Editing a nanobody against a Knr4/Smi1-like protein

The target is a Knr4/Smi1-like domain-containing protein from Bacteroidota.

Target sequence: MTGQSKARTKEKKERYLASLEYKYFNITKMEKSTIEKINDFFTNNMIAKGTPSNLEEIVHAEKELGIEFDKDYVYFLLNYGGSLIKNKEIYGLHNSELMGEDSIISLTKRFREEESEHLDWLIIGTDYAGNPIGISKEGKVLLQDYDYGELNVLSESFEDYILKALES

Starting nanobody, numbered sequentially along the chain: EVQLQASGGGLVQAGGSLRLSCAASRSISGAYAMGWYRQAPGKQRELVASILRSGVLIYPDSVKGRFAISRDNAENTVYLQMNSLKPEDTAVYYCNTVYLPRKKFWGQGTQVTVSS

Predicted complex (target, then binder):
Amino acid sequence: MTGQSKARTKEKKERYLASLEYKYFNITKMEKSTIEKINDFFTNNMIAKGTPSNLEEIVHAEKELGIEFDKDYVYFLLNYGGSLIKNKEIYGLHNSELMGEDSIISLTKRFREEESEHLDWLIIGTDYAGNPIGISKEGKVLLQDYDYGELNVLSESFEDYILKALES
Amino acid sequence: EVQLQASGGGLVQAGGSLRLSCAASRSISGAYAMGWYRQAPGKQRELVASILRSGVLIYPDSVKGRFAISRDNAENTVYLQMNSLKPEDTAVYYCNTVYLPRKKFWGQGTQVTVSS
């Protein structure tokens, strides 16, 4: 019983993981040159790189938050984790030791508890004043300035946000 | 609760230097950011310098190259070195620690007056 039960459980998990990999196959629309720039940056700044997430963790986070994550951001989590790019802190599920310990799950939930607006945002960081930086449902990277009540579009896409961070 | 004590302000001639200190009542290693702000009469409080937990330094163009923020986690203290001071730097200077947008702790201000 236990040996066959373990084999069935292993096969079931393997099929589930394969279905996740198929679902996320070719997920990023980032240009190859952008990916090369990110890789070059981390090659020269390894301590700033986080720990890559796996697909199960990402699917769990999507379910926990009720948000479908931006595909380029998912690629970033799968390959780099929560990382520091120049002066931009991009939170993930497992962050670089240079950054805070909050995951995107705890960070997003914390902002939802403080404000009922932008419930479909994924919070990926904060600015120097603690204002949330998030990815909207439309894929834009936004900053909500709570001190002045302004909504700022930092980038039209996650790729553009990364390119701006690399140039900073 | 974190209590912050800012000090080191005073009167200084243009071109001079001052060093501000901000002592925290407890460890600041858990804050996402520490910052210095200033407010001149009739103006909004503005950022002067910030240091993120990651060590990233942020300065507005008006002070870049003249001001330097640093921290000493062992002393729970943040510093602002102000060089090449100008009359427009005259303001009350405040330090803060940032944990969340609505969980910030502010020090009492310290007056900096730069005479021409």

All structures here are computer models, and the effects on binding are predicted from them, not measured.

Problem: How does the starting design respond to Ile58Glu + Arg102Pro, in CDR2 and CDR3 respectively?

Solution: The modelled interaction gets much stronger. Glu58 packs against the target's Tyr128, which isoleucine only grazed. Arg102 had a salt bridge to the target's Glu115 and lay against Tyr146, whereas proline rests on the helix bearing Arg110, Phe111 and Glu114. Its ring may both stiffen the loop and fit that surface, but the edits came together, so neither can take the credit alone. This design becomes the incumbent.

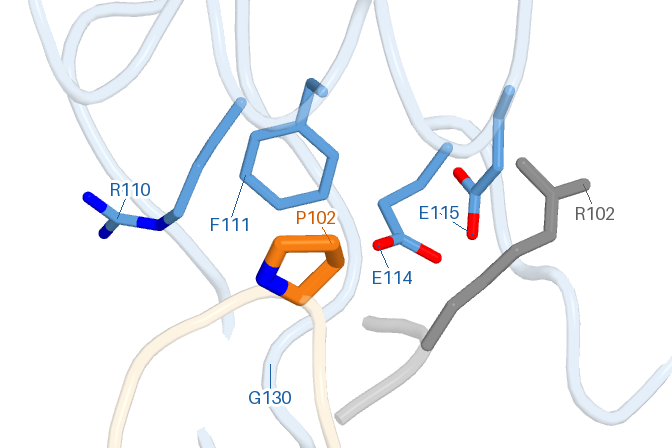
Arg102Pro near the target's Arg110, Phe111, Glu114 and Glu115, with the old binder laid onto the new pose, the old side chain gray, the new one orange and target residues blue. Only one of the repeated predictions is pictured each time, with dashes for its possible hydrogen bonds; the text counts only contacts that most of the models share.

Problem: What does Ser50Tyr in CDR2 do to the incumbent?

Solution: Predicted binding is weaker. Tyrosine packs on the target's Tyr128, which serine hardly reached, but the binder's Tyr32 in CDR1 leaves the target's Tyr91 and Gly100 for Thr126. The bulky ring may gain its contact by disturbing the surrounding fit.

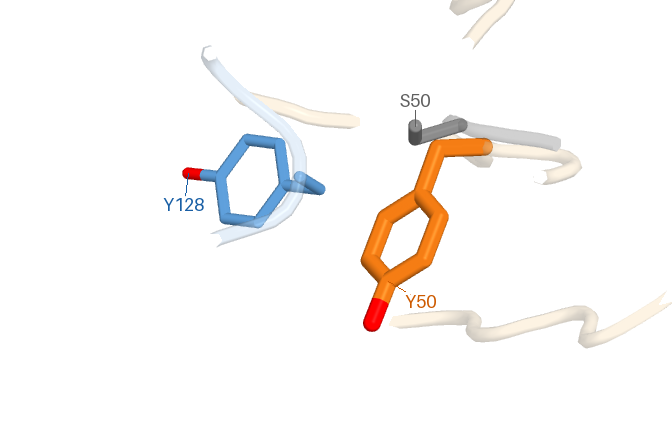
Ser50Tyr beside the target's Tyr128.

Problem: How does a design with Ser54Tyr + Lys104Gln, in CDR2 and CDR3, compare?

Solution: It is a far poorer predicted binder, with no reliable placement on the target. In the incumbent, Ser54 hydrogen-bonds to the target's Glu89 and pairs backbones with Leu98, while Lys104 bonds to the target's Ala129 backbone and forms a salt bridge with Asp147. Crowding by tyrosine, loss of the positive charge, or both could be responsible.

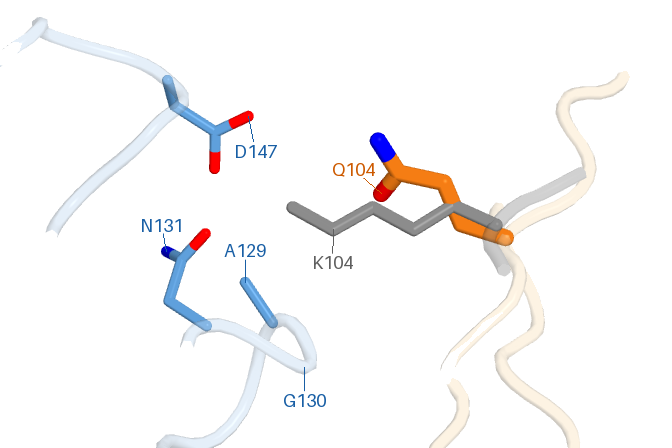
Lys104Gln near the target's Ala129 and Asp147, with the variant laid onto the earlier design's pose.

Problem: What follows from Ser50Arg + Ser54Gly, both in CDR2?

Solution: The pair is predicted to be very damaging, and the model finds no trustworthy binding arrangement. Arginine puts a long, charged chain where a small serine sat by the target's Tyr128, and glycine removes the hydroxyl available to the target's Glu89. Their effects cannot be separated.

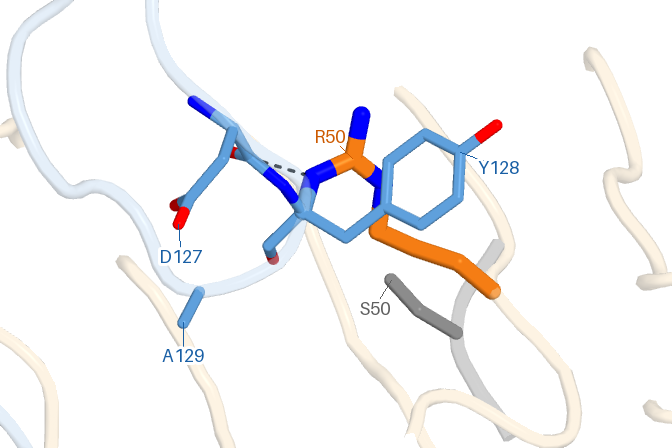
Ser50Arg near the target's Asp127, Tyr128 and Ala129.

Problem: What is the effect of Leu100Val in CDR3?

Solution: The modelled interaction gets weaker. Both side chains lie against the target's Arg110, but the binder's Tyr32 and Arg53 lose their packing on the target's Asp102 and Met99, respectively. The shorter valine may seat the binder a little differently.

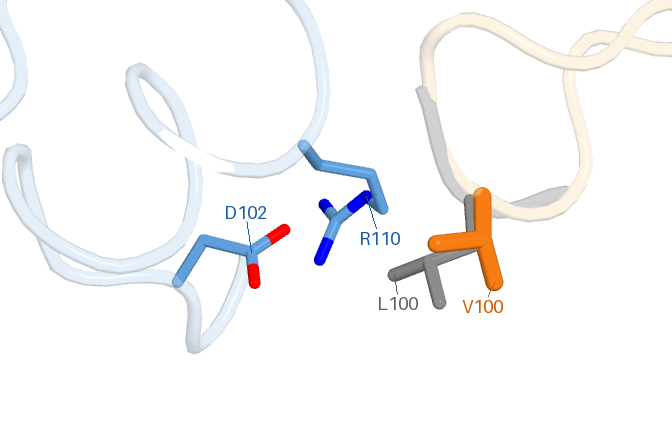
Leu100Val near the target's Asp102 and Arg110.

Problem: How does Val56Asn in CDR2 fare?

Solution: Predicted binding is much weaker. Valine packs on the target's Leu84 and Asn87, and asparagine keeps only Asn87. The binder's Tyr32 also loses its hydrogen bonds to the target's Asp102. A polar amide probably suits the neighbourhood of a leucine poorly.

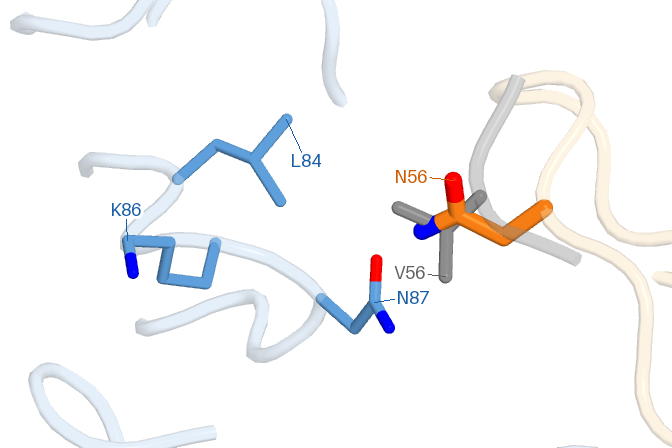
Val56Asn near the target's Leu84, Lys86 and Asn87.

Problem: What happens with Pro102Ser in CDR3?

Solution: This design is a poorer predicted binder. Serine gains a hydrogen bond to the target's Glu114 but gives up proline's packing on Arg110 and Phe111. The ring's nonpolar surface and rigidity seem to be worth more than the new bond.

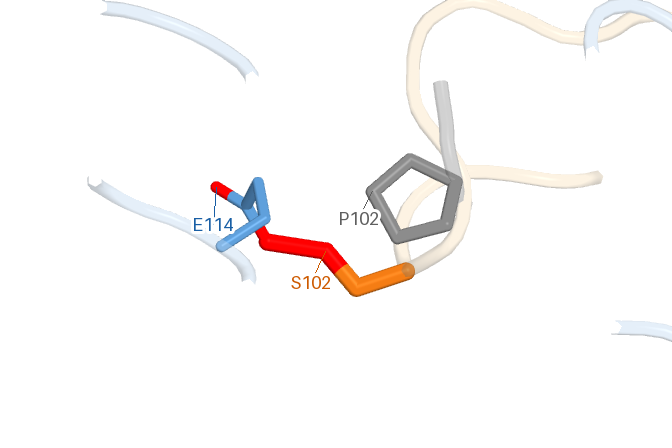
Pro102Ser beside the target's Glu114, with the old binder laid onto the new pose.

Problem: What does Val98Leu in CDR3 do?

Solution: The edit is predicted to be tolerated, with no clear gain. Leucine covers the target's Ala129 and Gly130 just as valine does, so this loop apparently leaves room for another carbon. The incumbent stays.

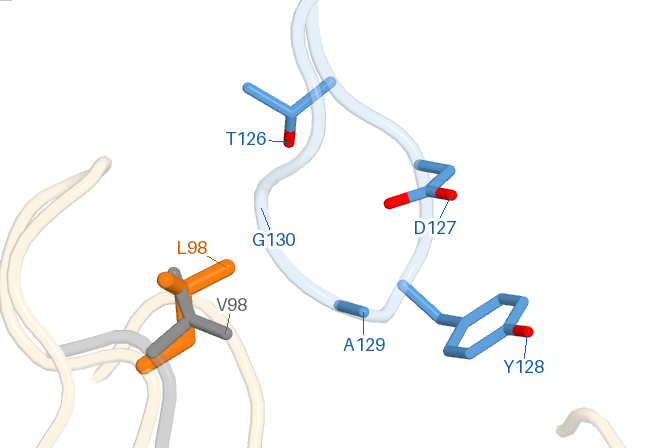
Val98Leu near the target's Ala129 and Gly130.

Problem: How does the incumbent respond to Arg53Gly in CDR2?

Solution: The modelled interaction gets far weaker. Arginine lies along the target's Met99 and Gly100 and forms a salt bridge with Glu101, while glycine makes no lasting contact. Packing and charge pairing vanish together, and the loop may also become more flexible.

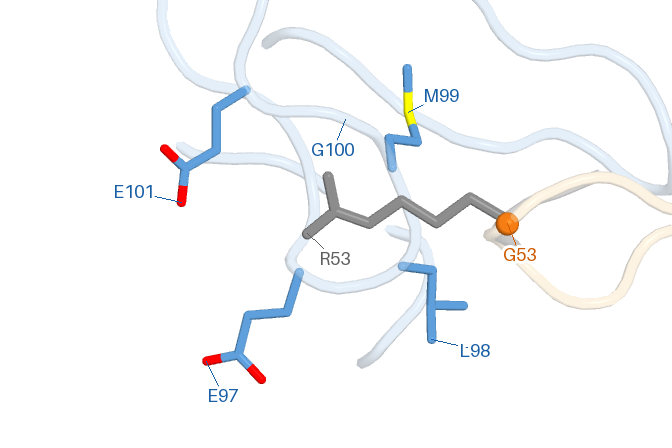
Arg53Gly near the target's Met99, Gly100 and Glu101.

Problem: What comes of Val56Thr in CDR2?

Solution: It is predicted to be very damaging. Threonine keeps the target's Asn87 but loses Leu84, and the binder's Arg53 no longer packs on the target's Met99 and Gly100. Since threonine is nearly valine's shape, polarity is the likely cause, as with asparagine.

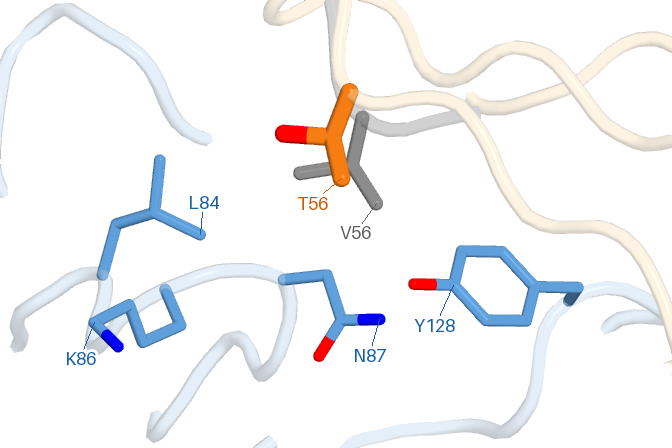
Val56Thr near the target's Leu84, Asn87 and Tyr128.

Problem: How does Glu58Leu in CDR2 compare?

Solution: Predicted binding is weaker. Leucine keeps the packing on the target's Tyr128 and adds Asn87, while the binder's Leu52 shifts from the target's Glu89 to Tyr128. These contacts do not explain the drop, though glutamate's polar tip may suit the site better.

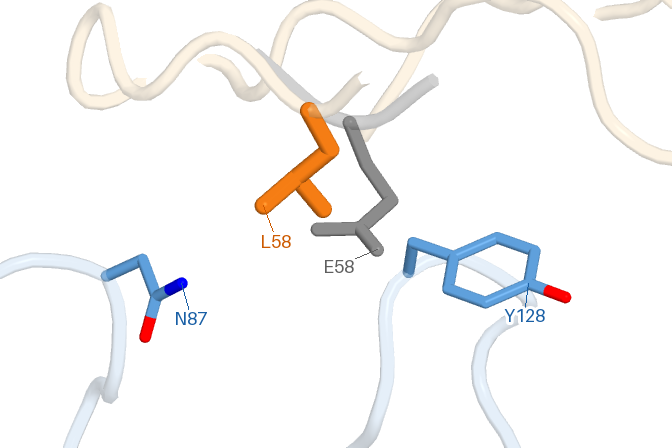
Glu58Leu near the target's Asn87 and Tyr128.

Problem: What is the effect of Val56Ile in CDR2?

Solution: Predicted binding is about the same, and the incumbent stays. Isoleucine touches the target's Asn87 but not Leu84, just like asparagine and threonine. Losing Leu84 therefore cannot alone explain their results, and staying hydrophobic appears to matter more.

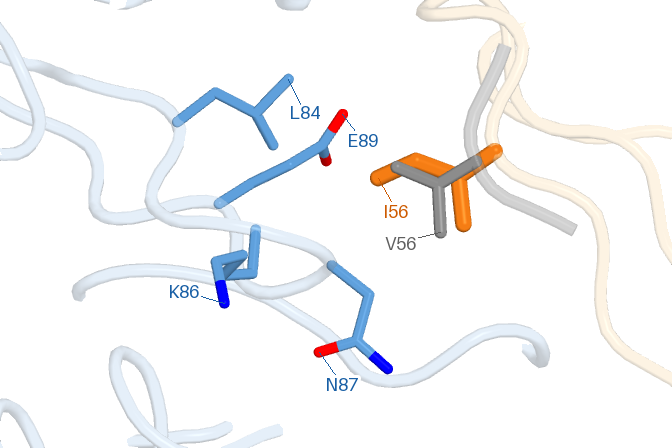
Val56Ile near the target's Leu84, Asn87 and Glu89.

Problem: How does Val98Ile in CDR3 fare?

Solution: The design is a better predicted binder and becomes the incumbent. Isoleucine only brushes the target's Ala129 and Gly130, where valine packed, and the binder's Tyr32 trades the target's Gly100 and Asp102 for packing and a hydrogen bond on Thr126. Similar shifts occurred in poorer designs, so the contacts leave the gain unexplained. Isoleucine combines leucine's size with valine's branching near the backbone, which may help shape the loop.

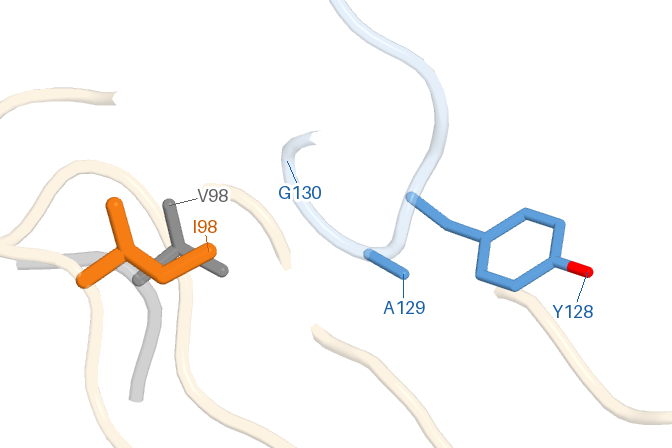
Val98Ile near the target's Tyr128, Ala129 and Gly130.

Problem: What does Leu52Arg in CDR2 do to this incumbent?

Solution: The edit is predicted to be advantageous and is carried forward. Leucine merely packed on the target's Glu89. Arginine keeps that packing, adds a salt bridge to it, and hydrogen-bonds to the target's backbone at Thr126 and Asp127. Its charged tip probably satisfies oxygens that leucine could not.

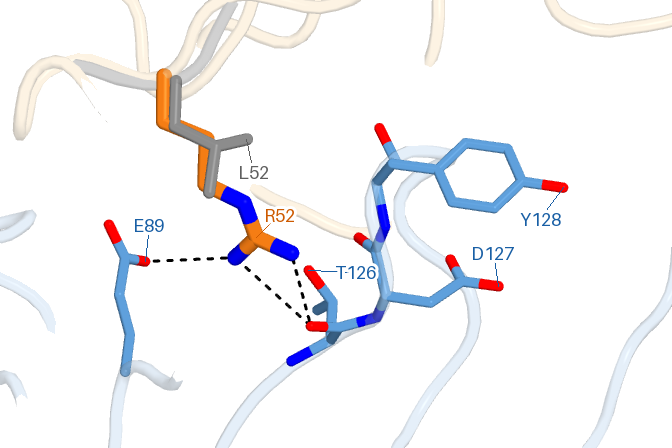
Leu52Arg near the target's Glu89, Thr126 and Asp127.

Problem: What happens with Lys104Arg in CDR3?

Solution: The modelled interaction is essentially unchanged, so the incumbent keeps its lysine. Arginine preserves the salt bridge to the target's Asp147 but loses the hydrogen bond to the Ala129 backbone, suggesting that the charge is the more important feature.

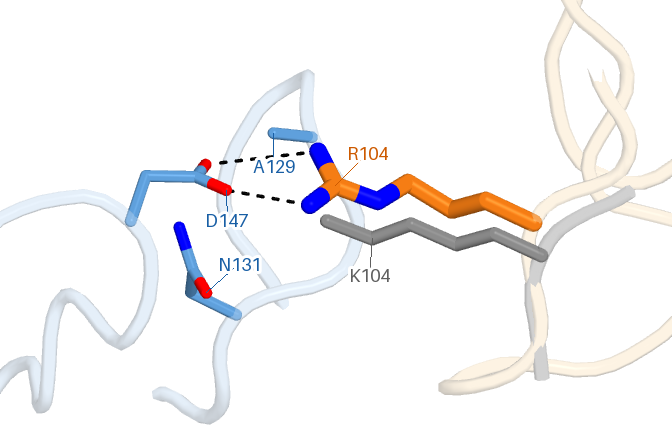
Lys104Arg near the target's Ala129 and Asp147.

The best design overall carries Leu52Arg + Ile58Glu + Val98Ile + Arg102Pro. It is a far better predicted binder than the start, and its interface is modelled with confidence.

Final sequence: EVQLQASGGGLVQAGGSLRLSCAASRSISGAYAMGWYRQAPGKQRELVASIRRSGVLEYPDSVKGRFAISRDNAENTVYLQMNSLKPEDTAVYYCNTIYLPPKKFWGQGTQVTVSS

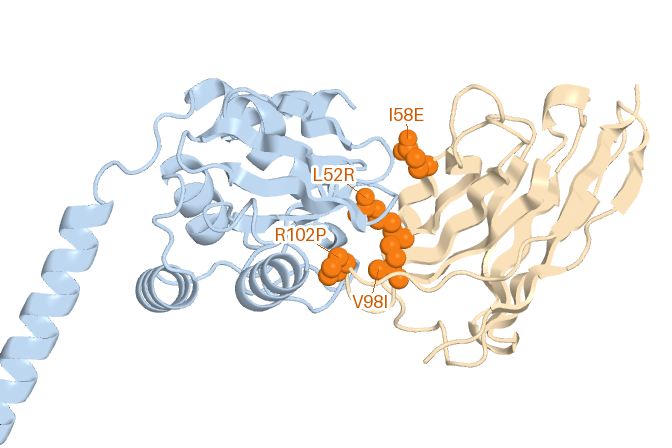
The whole final complex, with the target pale blue, the binder pale orange and the side chains that differ from the start as orange spheres.

The predictions favor a binder that meets this target's acidic residues with positive charge: Arg52 at Glu89, Arg53 at Glu101, and lysine or arginine at position 104 for Asp147. They favor valine or isoleucine at binder position 56 near the target's Asn87, Ile98 beside the target's Ala129, and Leu100 and Pro102 against the target's helix around Arg110. Next to the target's Tyr128, the binder does best with Glu58 and a small Ser50. The binder's Ser54 also looks worth keeping for its bond to the target's Glu89, though it was never edited alone.

In the binder, the predictions argue against polar side chains at 56, glycine at 53, a bulky ring at 50, leucine at 58, valine at 100 and serine at 102.